A nanobody against a bacterial MerR family regulator

The target was a bacterial MerR family transcriptional regulator: MKTIDLQAFLLDSRIERVVLERWIARRWVLSIDDDGQPVLTDADAARACFIRDLTRDFGVNDEGIDLVLHLVDQLHGLRRMLADVRVQLDTVSPGQRDSTG

The starting nanobody, numbered sequentially along its chain: QVQLQESGGGLVQSGGSLRLSCAASRNISDFLLMGWYRQAPGNQRELVASILSGGSTKYVDSVKGRFTISRDIAENTVYLQMNSLNPEDTAVYYCKGTDFGDGGLVPYWGKGTQVTVSS

The two are predicted to dock like this:
Amino acid sequence: MKTIDLQAFLLDSRIERVVLERWIARRWVLSIDDDGQPVLTDADAARACFIRDLTRDFGVNDEGIDLVLHLVDQLHGLRRMLADVRVQLDTVSPGQRDSTG
Amino acid sequence: QVQLQESGGGLVQSGGSLRLSCAASRNISDFLLMGWYRQAPGNQRELVASILSGGSTKYVDSVKGRFTISRDIAENTVYLQMNSLNPEDTAVYYCKGTDFGDGGLVPYWGKGTQVTVSS
């Protein structure tokens, strides 16, 4: 997980600084404050671009973004939980699977 | 590891058609957002068309009515049908998909496929 160059990111993404700060204040994008400047990771930047795409390209309003981000985060959590369960099942049943040598 | 692979580019005469394909290494219905971008020499990469996981689509104005983005979930492939091509459509076309990676959301990009439209 790496922090990004904020000025370059804003220029490349075409996201205005005040808009990004509003998203951070709404907890849509997470960041760490460093001397009055936000510090974003690669993943935080990707999330900001996703929000931009939804608003710019599909006209999703603020209330819709709030709901979508909540649902997307729930989906991610469920997919991780399912992956963990699959790993546990693969490691627990040596007698019923010919997987142990 | 998510991989996207474009194909279907080539040389075509003005007024012609091409269909681009983007094969994905994971179920394409799992992507939150997929799309096609293009980059002509000396220009920034620009959006052409995108499709949400639920099926809604968006097109840039210059391609509306000529290009169609679609999916074949059974083949794990996203398509861009390009009709009525003109020389200004000449570019490298890239497939993009947004989904979760290990540390959060990730934009996945293909390597690109060249489309050249001659007069």

All structures and outcomes here were computed, and none was measured.

The first variant, L52T/S56A/K58L in the binder's CDR2, gave a large predicted loss. Originally L52 lay against target F58, S56 grazed it, and K58 rested on both it and target D57. The variant could not be placed reliably on the target. Smaller side chains may have left the aromatic ring poorly covered, but no single change could be blamed.

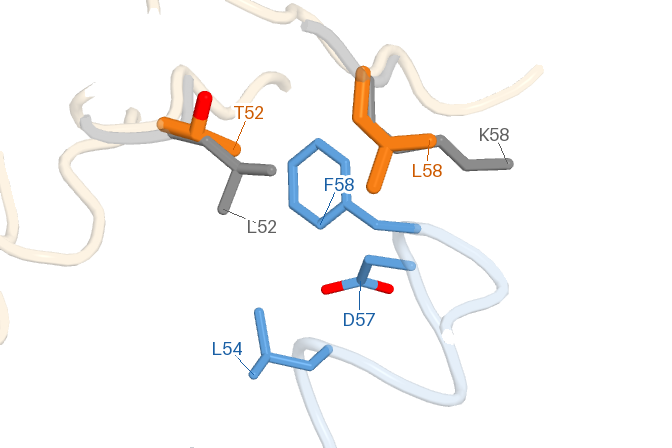
K58L and L52T overlaid on the starting pose near target L54, D57 and F58, with old side chains gray, new ones orange and target residues blue. Each close-up shows one of several predicted models, with close polar atoms joined by dashes; a bond that most other predictions lack is treated as absent in the text.

With the starting design still the template, D30Y/I51Y/G101R produced a predicted loss. In CDR1, Y30 leaned on target R79, which the aspartate had only brushed. Positions 51 and 101 remained marginal, near target F58 and H76 respectively. Removing an acid and adding an arginine near a basic stretch of the target may have outweighed the extra packing.

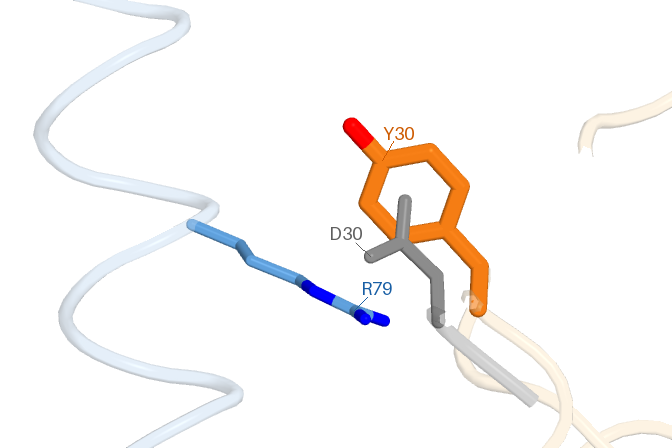
D30Y beside target R79.

L33Q/K58Y brought a large predicted loss. The template's L33, in CDR1, had touched target D53 and F58, while its K58 lay along target D57 and F58. No dependable complex emerged, so there were no new contacts to show what either replacement did.

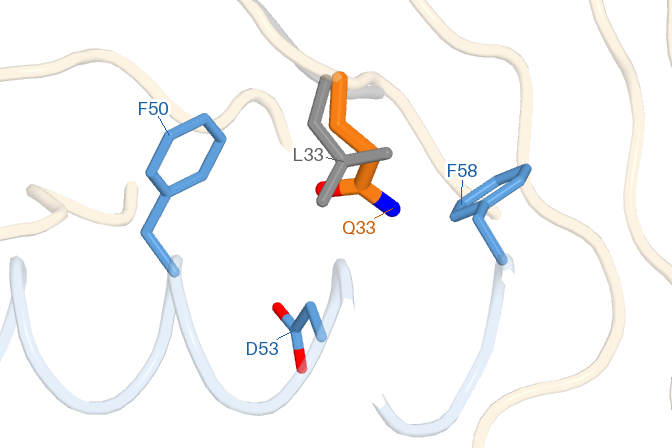
L33Q overlaid on the starting pose near target F50, D53 and F58.

A large predicted loss followed S50D/L52I/K58F, whose placement was also uncertain. All three original CDR2 residues had contacted target F58. An aspartate beside that ring and near target D57 could be costly, though its effect was not separated from the others.

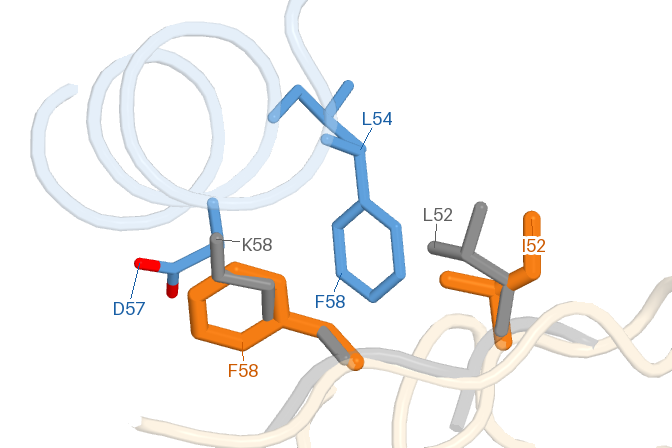
K58F and L52I overlaid on the starting pose near target L54, D57 and F58.

S50T alone was a predicted loss. Threonine kept the serine's contact with target F58, but binder L33 left that ring for target F50. Binder L47 also met target D57, and binder Q44 hydrogen-bonded to the backbone of target L11. The added methyl group seemed to shift the fit, suggesting little spare room at position 50.

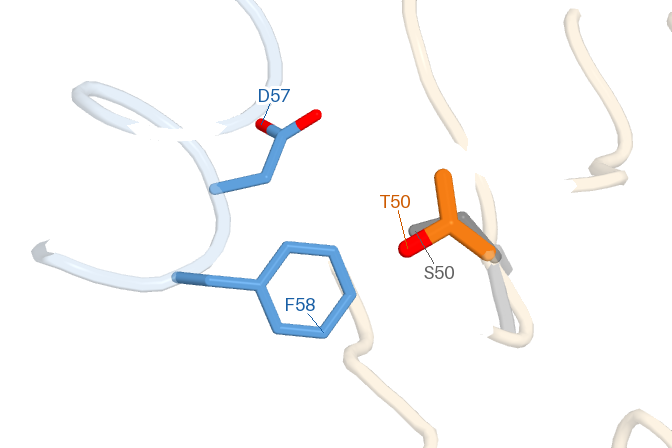
S50T beside target D57 and F58.

L33Q/S53A/K58Y yielded a predicted gain and became the template. Q33 gave up the leucine's contact with target F58 but hydrogen-bonded to target D53, a natural partner for an amide. Y58 lay against target D57 and F58 as the lysine had, and binder L52 now reached target L54. Only S53A distinguished this variant from L33Q/K58Y, yet neither serine nor alanine there made lasting contact with the target. The contacts did not explain the reversal.

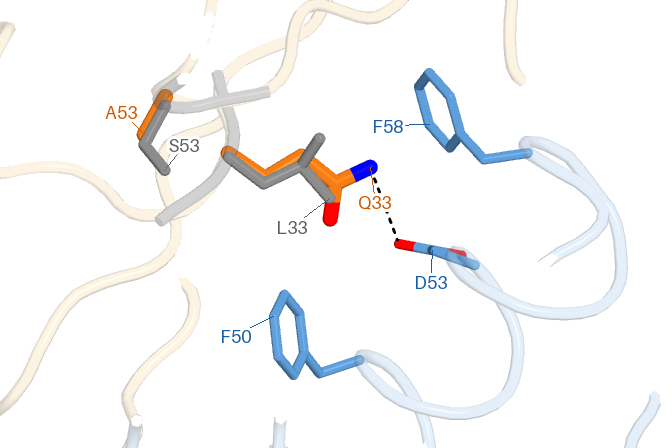
L33Q and S53A with target F50, D53 and F58.

On this template, L105T caused a large predicted loss. The CDR3 leucine had nestled against target R47 and F50, and with threonine no convincing binding arrangement remained. Since this was the only change, position 105 appeared to need more bulk or more hydrophobic surface than threonine offers.

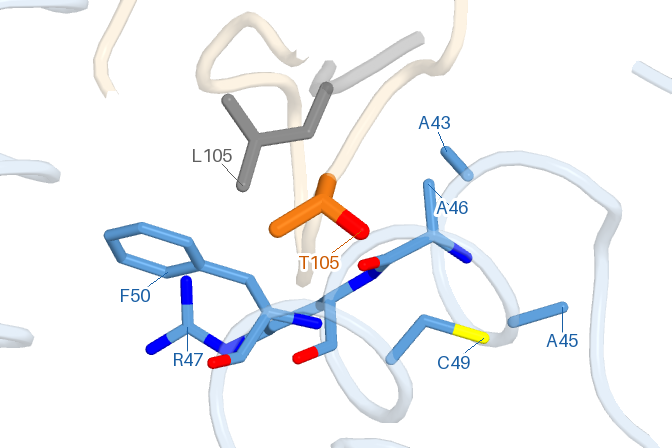
L105T overlaid on the template's pose near target A46, R47 and F50.

L52E/T57P/D99S led to a large predicted loss, with no trustworthy model of the complex. Binder L52 had covered target L54 and F58, T57 had skimmed target F58, and D99 in CDR3 had formed a salt bridge with target R79. A charge on that hydrophobic patch or a proline distorting CDR2 could have been responsible, but the changes were confounded.

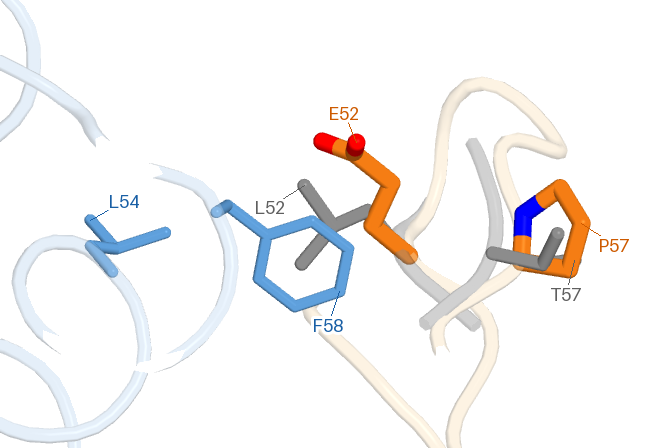
L52E and T57P overlaid on the template's pose near target L54 and F58.

For L52R/Y58I/G103Q the result was a large predicted loss and an unresolved placement. The variant replaced the leucine and tyrosine flanking target F58, along with a CDR3 glycine lightly touching target M1 and A43. Like glutamate, arginine at 52 would have brought charge to a largely nonpolar surface, although again it was not tested alone.

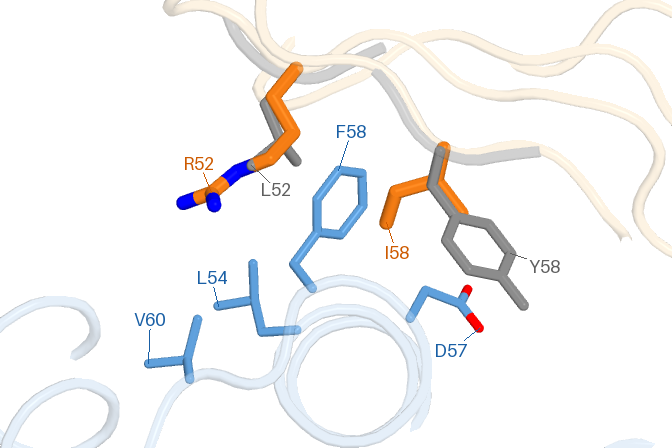
L52R and Y58I overlaid on the template's pose near target L54, D57 and F58.

T57V/D99G gave a predicted gain and was carried forward. Valine, like threonine, only grazed target F58. G99 made no lasting contact, so the salt bridge to target R79 disappeared, as did a backbone hydrogen bond from binder D30 to that arginine. These contacts did not account for the gain, but they showed that the salt bridge was dispensable. Exposed ion pairs often contribute little because water competes for both partners.

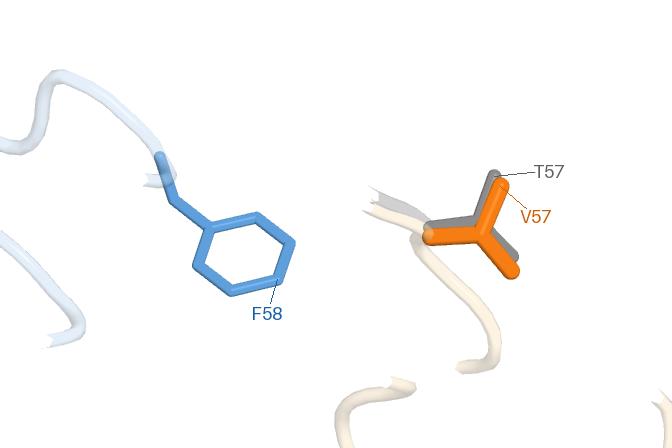
T57V beside target F58.

G103I/G104P resulted in a large predicted loss. Both CDR3 glycines had sat at the edge of target A43 and H76, and the variant found no reliable position. Glycine permits backbone angles that isoleucine and proline resist, so the loop may have lost the shape that presented neighboring L105.

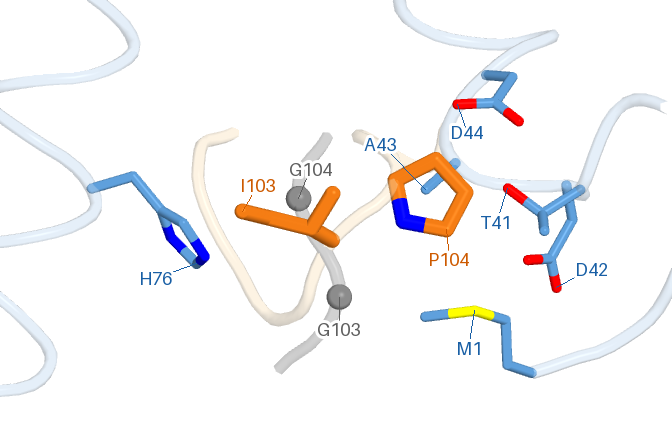
G103I and G104P overlaid on the template's pose near target M1, A43 and H76.

P107T, in CDR3, earned a predicted gain and became the next template. The proline had pressed against target A46, whereas threonine only brushed it. Elsewhere, binder K96 made a salt bridge with target D53, and framework residue Q44 hydrogen-bonded to the backbone of target L11 and D12. The benefit was probably indirect, with a less constrained loop letting the nanobody settle differently.

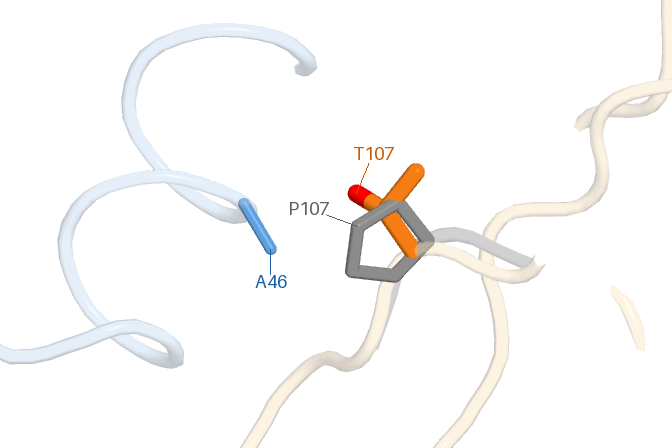
P107T beside target A46.

L52I/G101D was a predicted loss. Binder I52 retained target F58 but no longer reached target L54, while D101 remained as peripheral to target H76 as the glycine had been. Isoleucine branches closer to the backbone than leucine, which could explain the missing contact, though the aspartate may also have contributed.

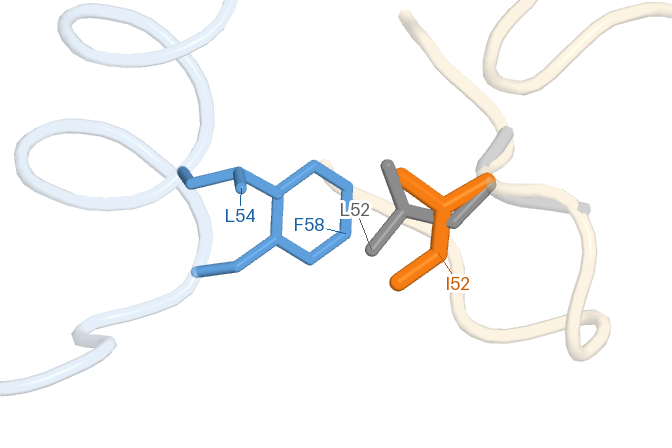
L52I beside target L54 and F58.

A large predicted loss came from L52W/Y58H/F100E. Binder W52 spread across target F50, D53, L54, D57 and F58 and hydrogen-bonded to D57, but H58 lost the tyrosine's contact with target F58. In CDR3, F100 had lain against target V72, L75, H76 and R79. E100 hydrogen-bonded to H76 and still touched R79 but abandoned V72 and L75, and binder L32 also left target V72. The new polar contacts apparently could not replace this hydrophobic cover.

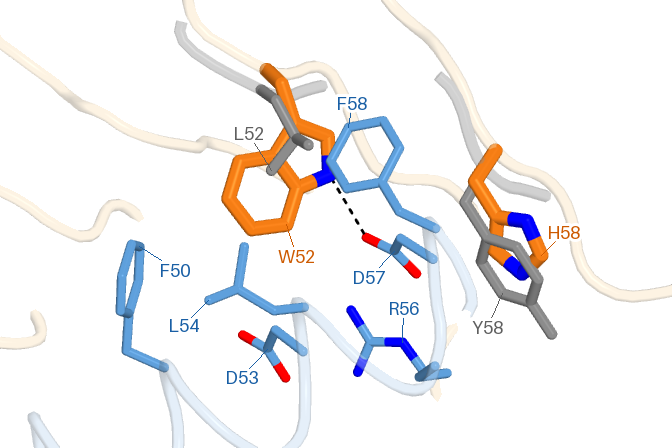
L52W and Y58H with target F50, D53, L54, D57 and F58.

Y58F left the prediction essentially unchanged, and the template kept its tyrosine. The binder's phenylalanine met target D57 and F58 just as before, suggesting that the ring supplied the contact and the hydroxyl added little.

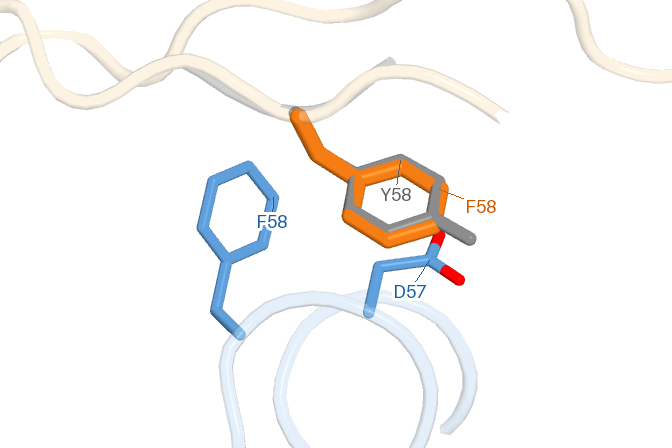
Y58F beside target D57 and F58.

L52W/V57D/L105V incurred a large predicted loss. Binder W52 again made broad contact, while the new aspartate at 57 lost the valine's light touch on target F58. Binder L105 had spanned target A46, R47, F50 and V72, but valine reached only A46. Binder L32 slipped off target V72, and Q44 lost its hydrogen bonds to target D12 and R14, despite new bonds from Q33 and Y37 to target D57 and R56. The shortened side chain at 105 fitted the L105T result, although both tryptophan variants lost the L32 contact, so W52 may also have displaced the binder.

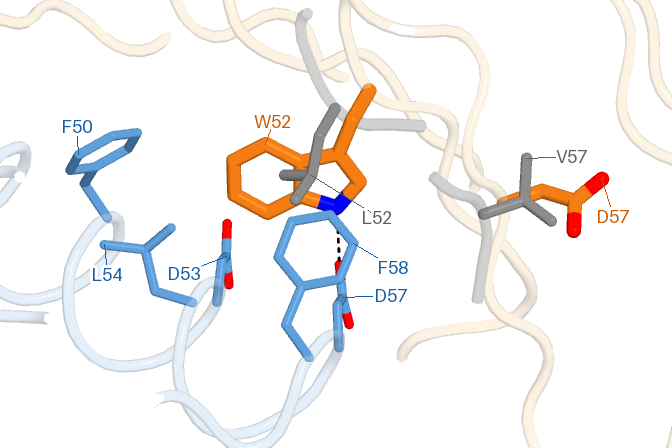
L52W and V57D with target F50, D53, L54, D57 and F58.

L32F/D102L/T107I came out as a predicted loss. In CDR1, F32 kept target F50 and V72 and added L75, while I107 pressed against target A46 and C49. L102 merely grazed target H76, and the backbone hydrogen bond between binder D102 and target R80 vanished. That lost bond may have mattered, and closer packing at 107 had also accompanied the less favored proline.

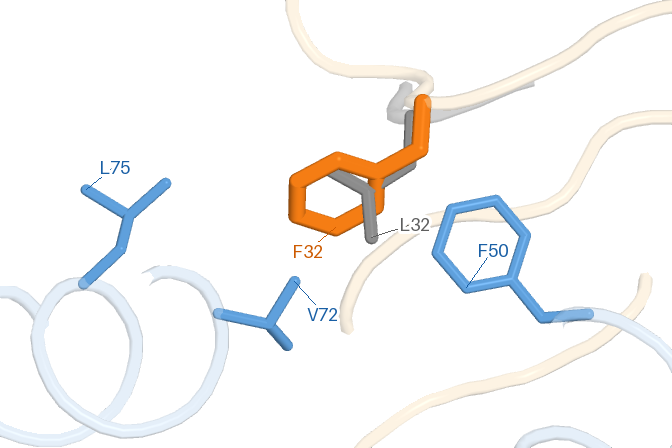
L32F beside target F50, V72 and L75.

V106I made no appreciable predicted difference and was not adopted. Either CDR3 side chain only skimmed target A46, so the extra carbon apparently found little to bury.

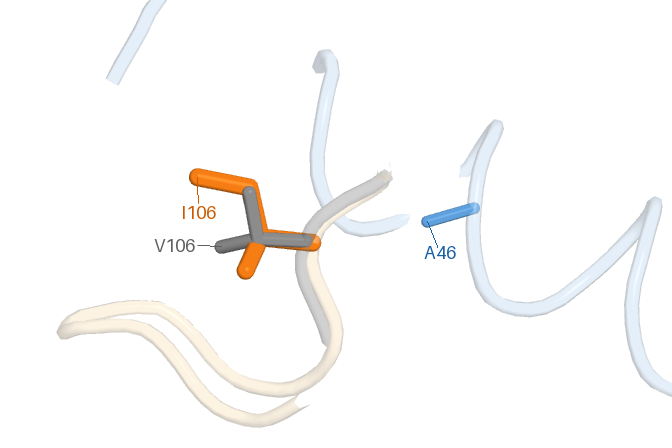
V106I beside target A46.

The best design carried L33Q/S53A/T57V/K58Y/D99G/P107T, a large predicted gain over the start, with a confidently modelled interface: QVQLQESGGGLVQSGGSLRLSCAASRNISDFLQMGWYRQAPGNQRELVASILAGGSVYYVDSVKGRFTISRDIAENTVYLQMNSLNPEDTAVYYCKGTGFGDGGLVTYWGKGTQVTVSS

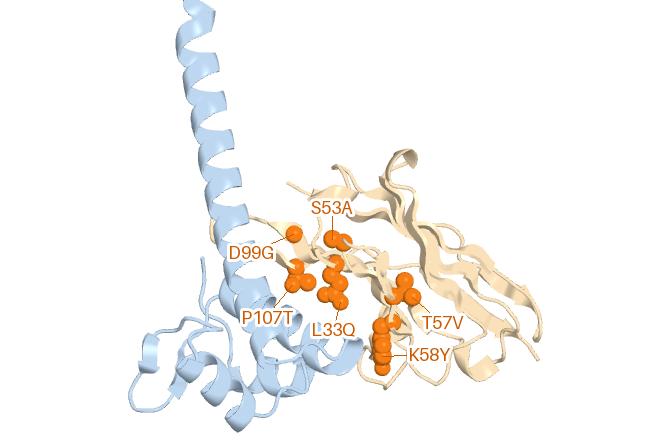
The final complex, with the target pale blue, the binder pale orange and side chains that differ from the start shown as orange spheres.

Against this target, the predictions favored hydrophobic cover of two helical patches. Binder L32, F100 and L105 covered the patch around target F50 and V72, with the clearest evidence for keeping a full-sized hydrophobic side chain at 105. Around target L54 and F58, the predictions favored leucine at binder 52, a small serine at 50, and either tyrosine or phenylalanine at 58. Polar support came from binder Q33 and K96 at target D53, Q44 at target L11, D12 and R14, and D102 at target R80. Alanine at binder 53 and threonine at 107 were favored despite little or no direct contact, and no salt bridge to target R79 was needed.

The predictions argued against shortening binder L105 or enlarging S50. Less certainly, because these changes came in groups, they also disfavored replacing L52, putting a charge at 100, and stiffening the glycines at 103 and 104. Added contacts did not compensate in variants that uncovered the hydrophobic patches.